The target is interleukin-4 from catfish (Siluroidei), a helical cytokine of the immune system. Its site is a largely helical surface where acidic and basic side chains lie beside nonpolar ones, and the binder is a helical miniprotein of 67 residues.

Target sequence: MKIFLLVLLISGYFCRGAESQAEECKIQSVLLKEIIEDVTEMKEKQGSLLVDNVITPKHCTLQNFCKAAAVLSKYKAEQLGLKEKEWRLPRTLIAYTRKTTCKVSPMAEQVEFHQLLLNIKHCAQKEFRDPCV

Starting binder sequence: SQAAEQKMEKLLLQLAAAIEAGDLKRAQRVMKKMEKHQAENLAKNPMLTLLFEIFRDKFKKYIKENQ

The predicted pose of the binder on its target:
């Protein structure tokens, strides 16, 4: 608990200014863990909705997460059968990719919404396993 | 709003002290102060708002597990 509070304090304080790699890595680890938990606990009712296939298990870069944030930001919680507080994932993805710029163009390939969420979780788990330097 | 962020830092340190002392009622009182301060002075900063919401949710879980 004490270490957790200090990490959040440091992260919030330094996210606006000159950020060290160590502090940025702590923020990214917190956000990746929240992404994993949000997808794991999500019980959306529109999982078969087709969306652009912007992130896959083979493509887990910041660019892919940034595009995922843009795709998910098109949907309101109500469209997914969720309460507003249950649909925080787009905001968490935006924060995770805040230093990345990406363009999302219409893609030919689409995937079910549920599968896109699983791909986001997989990529977040993969990135969370790599130790920060 | 540097002063507003510094006040949140002080409140976080007070919360940490209350948790370390095992004083859950004091911790909840400090959290209420933090919620008010965030809403009144920091709500326009999206990153701070998100981080505060994450922290508050984990704090609520902590309180539930330790009552």
């Amino acid at each position: 608990m004490k270490i957790f509070l200090l990490v959040l304090l440091i992260s919030g304080y330094f996210c606006r200014g000159a950020e060290s790699q160590a502090e940025e890595c702590k923020i990214q680890s917190v956000l990746l863990k929240e992404i994993i938990e949000d997808v794991t606990e999500m019980k959306e009712k529109q999982g078969s909705l087709l969306v652009d296939n912007v992130i896959t298990p083979k493509h887990c870069t910041l660019q892919n997460f940034c595009k995922a944030a843009a795709v998910l930001s098109k949907y309101k919680a109500e469209q997914l059968g969720l309460k507003e507080k249950e649909w925080r994932l787009p905001r968490t993805l935006i924060a995770y990719t805040r230093k990345t710029t990406c363009k999302v163009s219409p893609m030919a390939e689409q995937v079910e919404f549920h599968q896109l969420l699983l791909n986001i979780k997989h990529c977040a788990q993969k990135e969370f396993r790599d130790p920060c330097v | 709003s540097q002063a507003a962020e510094q006040k949140m830092e002080k409140l976080l340190l007070q919360l940490a002290a209350a948790i370390e002392a095992g004083d859950l009622k004091r911790a909840q009182r400090v959290m209420k102060k933090m919620e008010k301060h965030q809403a009144e002075n920091l709500a326009k900063n999206p990153m701070l708002t998100l981080l505060f919401e994450i922290f508050r949710d984990k704090f609520k879980k902590y309180i539930k597990e330790n009552q």

At the outset the binder engages through helix 3. Its Glu53 and Asp57 form salt bridges with target Arg91 and Arg88, respectively, and its Lys58 pairs with target Glu34 and Glu37, while its Met47, Leu50 and Ile54 supply packing.

Every structure here is a computed model of the binder with its target, and every outcome is a prediction rather than a measurement. Each mutant is made from, and compared with, the best design so far, called the parent.

## Mutant 1: D57N

Binder Asp57, on helix 3, forms a salt bridge with target Arg88. With asparagine in its place, predicted affinity is lower. The mutant cannot be placed reliably on the target, but since asparagine keeps the shape of aspartate without its charge, the lost ion pair is the likely cause.

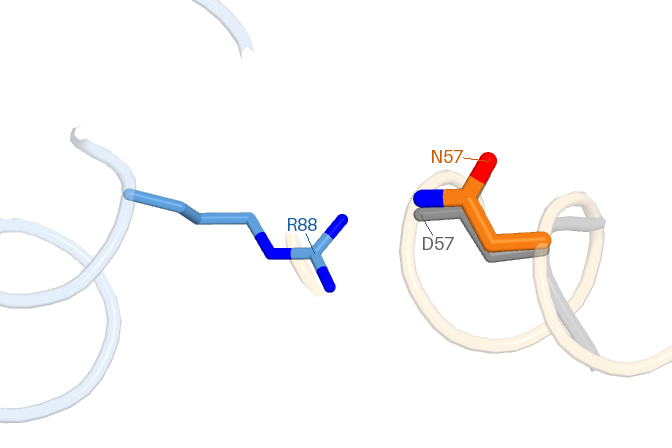
D57N laid onto the parent's pose near target Arg88, with the old side chain gray, the new one orange and the target blue. Here and below, any dashes link polar atoms that lie close in one sampled model; the description keeps to bonds found in a majority of the models.

## Mutant 2: T49Y

Thr49 on binder helix 3 only grazes target Arg91. Replacing it with tyrosine makes a far poorer predicted binder, and no dependable binding geometry emerges. A large aromatic ring may be hard to accommodate at this edge of the interface.

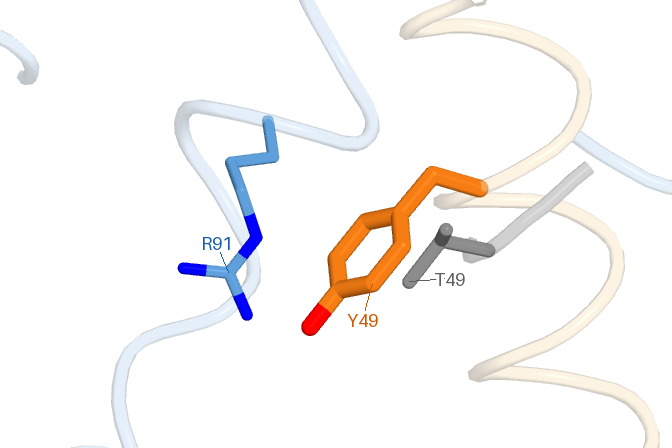
T49Y beside target Arg91.

## Mutant 3: I54M/F55I

Two neighbors on binder helix 3 change together: Ile54, which rests against target Glu34, and Phe55, which has no consistent target contact. Predicted affinity decreases sharply, and the model of the complex is uncertain. Moving a β-branched side chain one position along the helix could upset packing, though either replacement might be responsible.

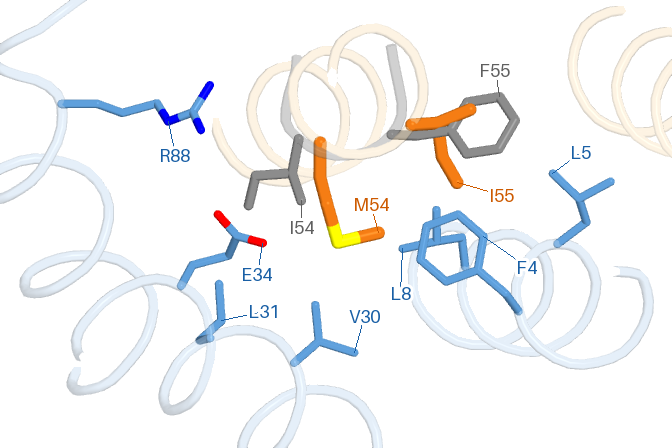
I54M/F55I overlaid on the parent's pose, with target residues including Leu31, Glu34 and Arg88.

## Mutant 4: L15F

Leu15, on binder helix 1, makes no lasting contact with the target. Phenylalanine here is computed to be strongly unfavorable, leaving no trustworthy arrangement of the two proteins. The contacts do not explain this, although the ring might disturb how the binder's own helices fit together.

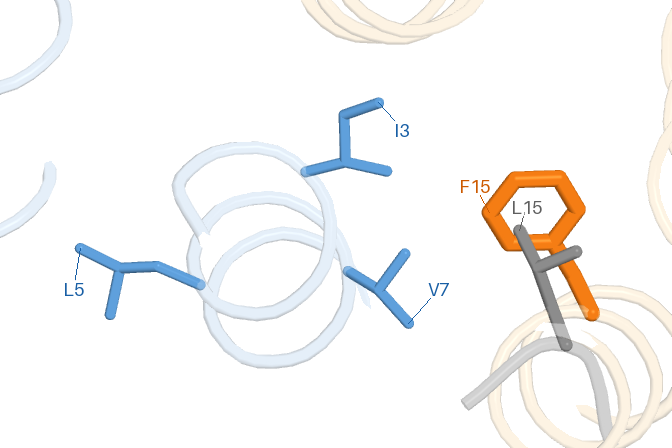
L15F with target Ile3, Leu5 and Val7.

## Mutant 5: D57Q/K58R

Binder Asp57 pairs with target Arg88, and binder Lys58 with target Glu34 and Glu37. When they become glutamine and arginine, predicted binding is greatly reduced, and the new contacts cannot be assigned. Glutamine removes a charge, as asparagine does, while arginine keeps its charge but changes its reach and shape. Either could disrupt the cluster of salt bridges.

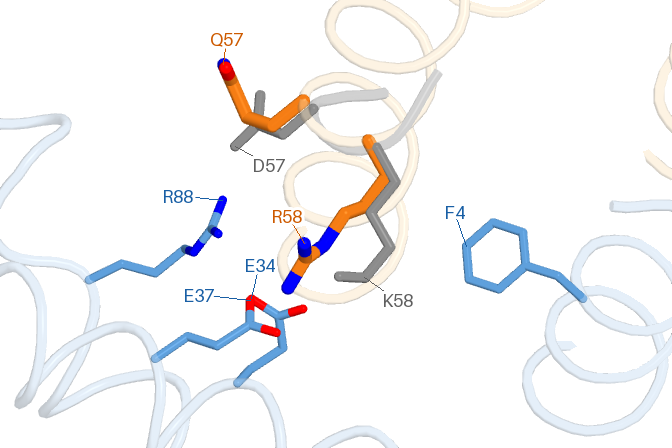
D57Q/K58R superimposed on the parent's pose, with target Phe4, Glu34, Glu37 and Arg88.

## Mutant 6: E5D/E9D

Glu5 and Glu9 of binder helix 1, neither in steady contact with the target, are each shortened by one methylene group. Predicted binding is essentially unchanged, so the parent stays. Binder Asp5 now lies against target Phe14, and binder Asp9 against target Cys15. Small charged groups probably gain little from such nonpolar partners.

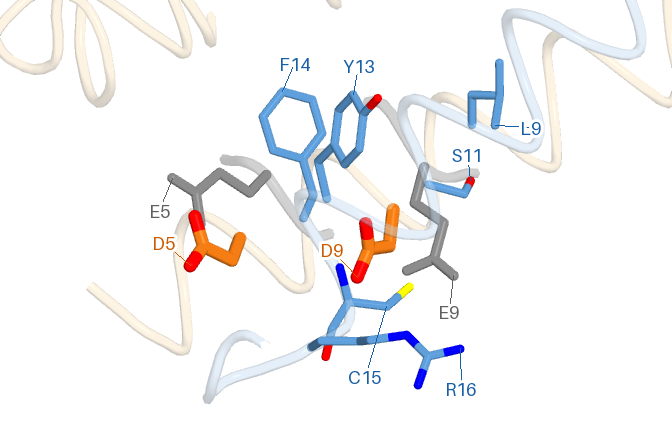
E5D/E9D with target residues including Tyr13, Phe14, Cys15 and Arg16.

## Mutant 7: E9R/F55W

This mutant reverses the charge of binder Glu9 and enlarges the ring of binder Phe55, neither of which holds a target contact in the parent. Predicted affinity decreases, and the binder's placement is unresolved. The charge, the bulk or both may be at fault, and the contacts cannot distinguish them.

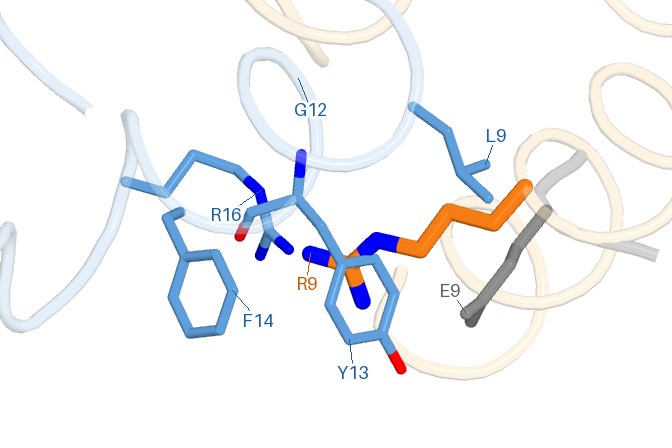
E9R laid onto the parent's pose, near target Tyr13, Phe14 and Arg16.

## Mutant 8: E20W

Glu20, late in binder helix 1, has no regular partner on the target. The tryptophan mutant is a poorer predicted binder, with no well-defined docking. No contact accounts for the loss, but evidently extra hydrophobic surface is not enough to improve a prediction.

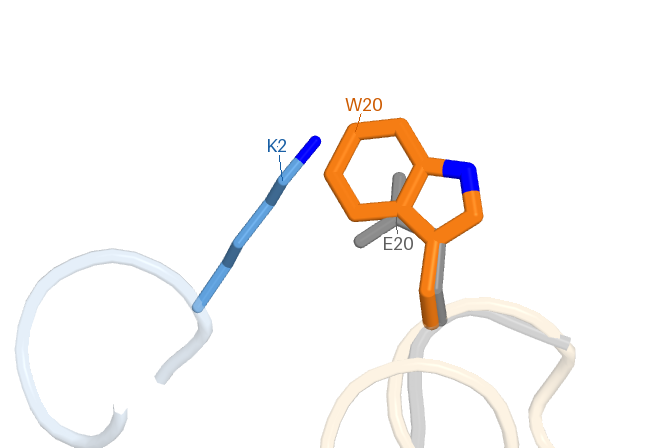
E20W overlaid on the parent's pose, with target Lys2.

## Mutant 9: Y62W

Tyr62 sits toward the end of binder helix 3, without a stable target contact. Exchanging it for tryptophan is computed to be unfavorable. The new ring just brushes target Ile3, perhaps too lightly to offset the cost of housing a larger side chain.

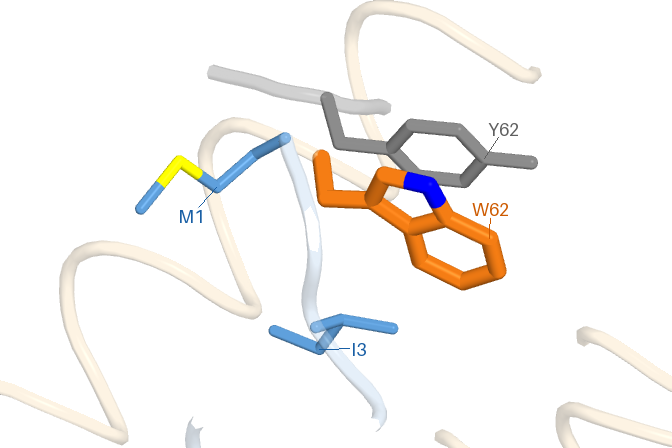
Y62W with target Met1 and Ile3.

## Mutant 10: L51R

Leu51 on binder helix 3 makes glancing contact with target Leu31. With arginine there, predicted binding is reduced, and the starting design remains the parent. The mutant has no reliable modeled position, but a charge is plausibly costly beside a nonpolar part of the target, where it would have to shed water.

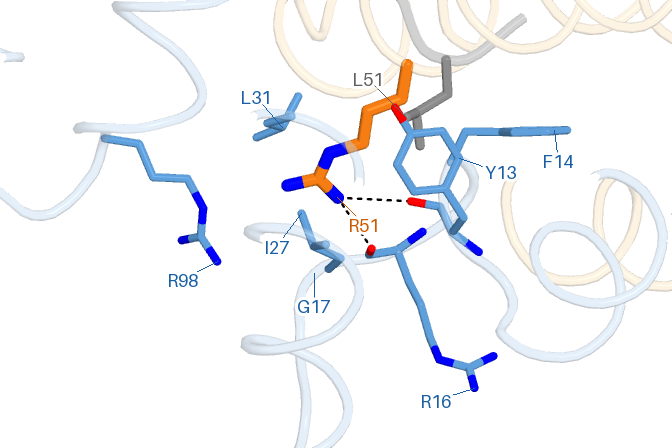
L51R among target residues including Tyr13, Phe14, Ile27 and Leu31.

## Mutant 11: L12M/L48A

Binder Leu12, on helix 1, becomes methionine, and binder Leu48, on helix 3, becomes alanine. Neither leucine touches the target consistently. Predicted affinity is higher, and this mutant becomes the parent.

Binder Met12 nestles against target Ile10, Ser11 and Phe14, and binder Ala48 also meets that phenylalanine. Flexible methionine may mold to this mostly nonpolar N-terminal helix of the target, while alanine may leave room for its aromatic ring. Because the replacements come together, neither can be credited alone.

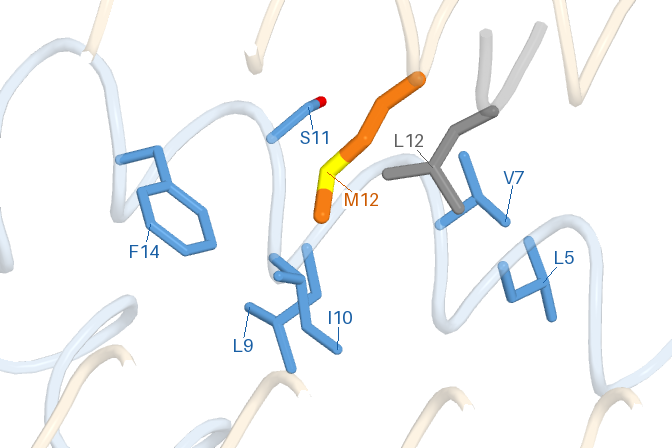
L12M with target residues including Ile10, Ser11 and Phe14.

## Mutant 12: E5R

In the new parent, binder Glu5 leans on target Phe14. Reversing its charge leaves predicted affinity about the same, and the replacement is not kept. Binder Arg5 retains the packing and adds a hydrogen bond to the backbone of target Phe14. That bond may merely replace one with water, yielding little net benefit.

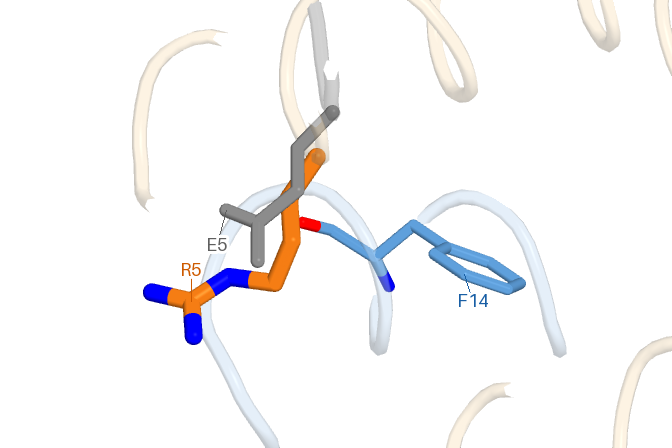
E5R beside target Phe14.

## Mutant 13: A16L

Ala16 on binder helix 1 contacts target Phe4. Leucine here is computed to be roughly neutral, so alanine stays. The larger side chain meets the same phenylalanine and finds no further partner, suggesting that there is room for the bulk but little use for it.

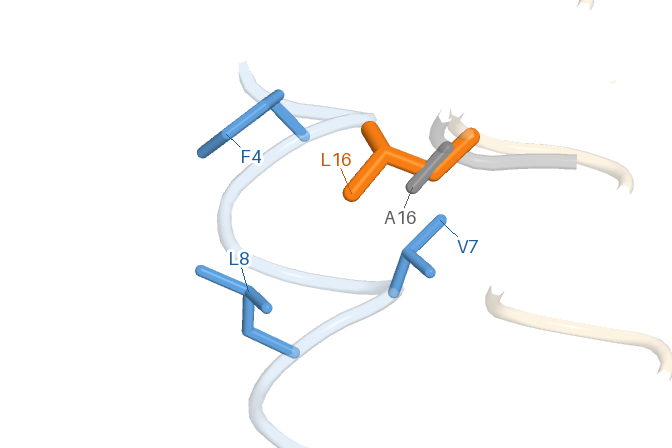
A16L with target Phe4, Val7 and Leu8.

## Mutant 14: K58L

Binder Lys58 now lies along target Leu6 as well as bridging target Glu34 and Glu37. On replacement with leucine, predicted affinity is much lower, and the complex can no longer be modeled with confidence. Leucine could offer nonpolar packing but cannot pair with either carboxylate, which points to the salt bridges as the lysine's main contribution.

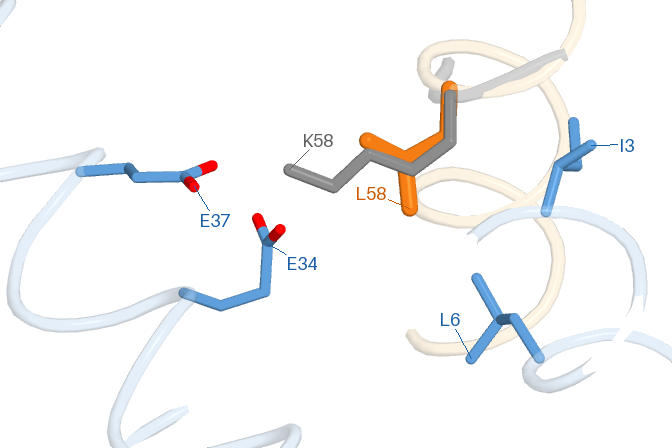
K58L superimposed on the parent's pose, with target Ile3, Leu6, Glu34 and Glu37.

## Mutant 15: I54V

Binder Ile54, which sits against target Glu34, is trimmed by one carbon. The result is a poorer predicted binder. Valine still reaches the same glutamate, so no lost partner explains the result; the smaller side chain probably fills the space less snugly.

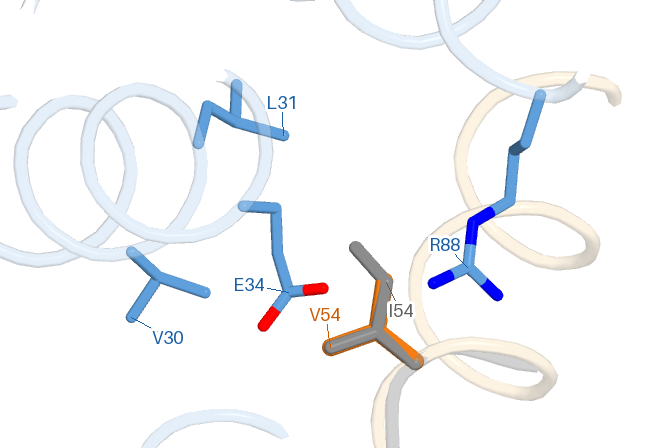
I54V with target Val30, Leu31, Glu34 and Arg88.

## Mutant 16: T49E

Binder Thr49, still in marginal contact with target Arg91, becomes glutamate. Predicted binding is about unchanged, and threonine is retained. Despite its complementary charge, the glutamate only skims the arginine and forms no salt bridge, possibly because binder Glu53 already serves as that residue's partner.

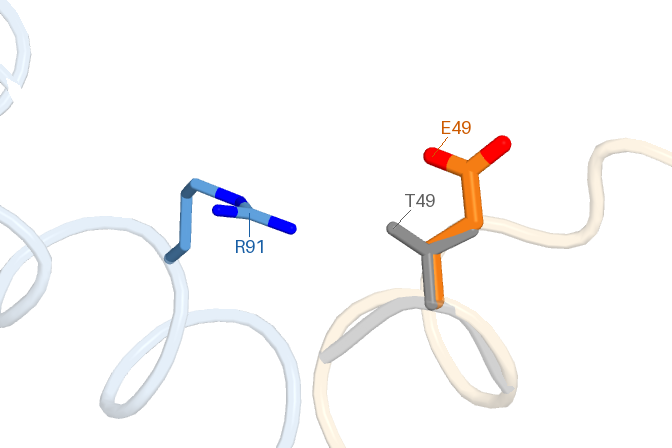
T49E beside target Arg91.

## Mutant 17: F55L

In this parent, binder Phe55 presses against target Ile3, Leu6, Val7 and Ile10. With leucine instead, predicted affinity increases greatly, and the replacement is carried forward.

Binder Leu55 touches only target Leu6 and Val7, but contacts appear along binder helix 1: its Glu9 meets target Phe14, its Leu15 meets target Val7, and its Ile19 meets target Phe4. A reasonable inference is that the ring props the surfaces apart, whereas leucine stays hydrophobic and lets them settle together. The earlier isoleucine and tryptophan at this position each come with a second replacement and a different parent, so neither is a clean test of size.

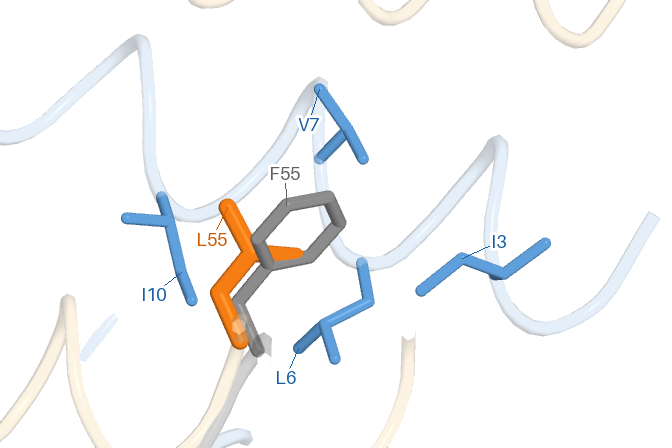
F55L with target Ile3, Leu6, Val7 and Ile10.

## Mutant 18: L51R/E53Q

Binder Leu51 now fits against target Ile10 and Tyr13, while binder Glu53 forms its salt bridge with target Arg91. The double replacement is computed to be highly unfavorable and gives no credible bound arrangement. Arginine at position 51 is already unfavorable alone in the starting design. Neutralizing the glutamate may add to the damage, but its share is not isolated.

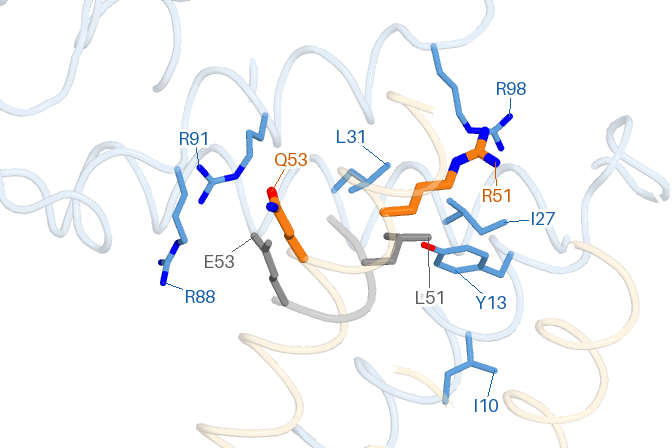
L51R/E53Q with target residues including Ile10, Tyr13 and Arg91.

## Mutant 19: E9G

Glu9 on binder helix 1 lies against target Phe14 and Cys15, and glycine removes its side chain entirely. Predicted binding is improved, making this mutant the parent.

Binder Gly9 has only faint contact with target Ser11, Phe14 and Cys15. Elsewhere, binder Leu13 gains packing with target Ser11, binder Ala16 with target Leu8, and binder Leu51 with target Phe14. Glycine usually costs helix stability, but clearing a charged group from this largely nonpolar surface may allow a closer fit that outweighs the cost. Aspartate, which keeps the charge, brings no gain in its earlier pairing with E5D.

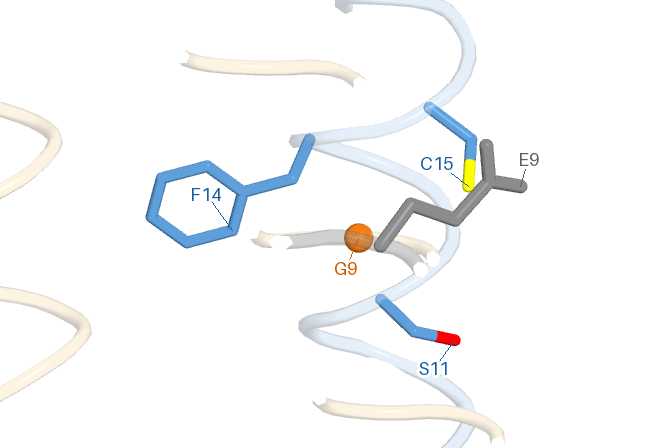
E9G with target Ser11, Phe14 and Cys15.

## The final design and what the target favors

The best design overall is E9G/L12M/L48A/F55L, a far better predicted binder than the starting design, with a confidently modeled interface.

Final binder sequence: SQAAEQKMGKLMLQLAAAIEAGDLKRAQRVMKKMEKHQAENLAKNPMATLLFEILRDKFKKYIKENQ

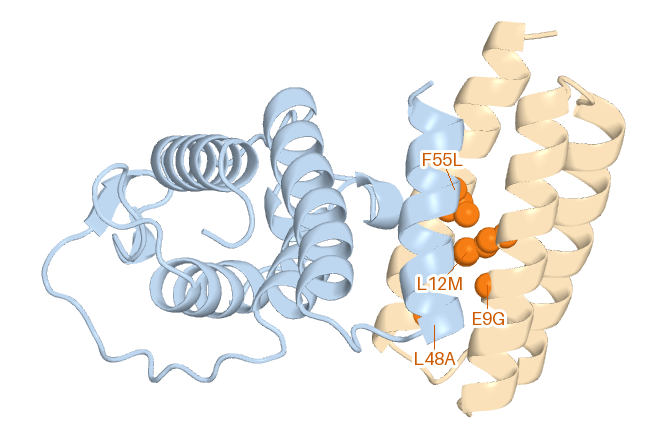
The whole final complex, with the target pale blue, the binder pale orange and the side chains that differ from the start as orange spheres.

The predictions favor a binder that serves two kinds of surface. For the target's charged patch, binder helix 3 supplies Asp57 to target Arg88 and Lys58 to target Glu34 and Glu37, and removing either charge lowers predicted affinity. Binder Glu53 pairs with target Arg91, though it is never tested alone. Binder Met47, Leu50 and Ile54 pack alongside these bridges, with isoleucine preferred to valine at position 54.

For the target's hydrophobic N-terminal helix, the predictions favor aliphatic side chains of moderate size next to very small ones. In the binder, that means leucine at positions 15, 51 and 55, methionine at 12 together with alanine at 48, and glycine at 9. A smaller side chain can help here, apparently by letting other residues reach the target.

Binder positions 5 and 16 tolerate the replacements tried without benefiting from them. The predictions argue against neutralizing the salt bridges, placing arginine at binder position 51, or introducing larger aromatic side chains at binder positions 15, 20, 49 and 62.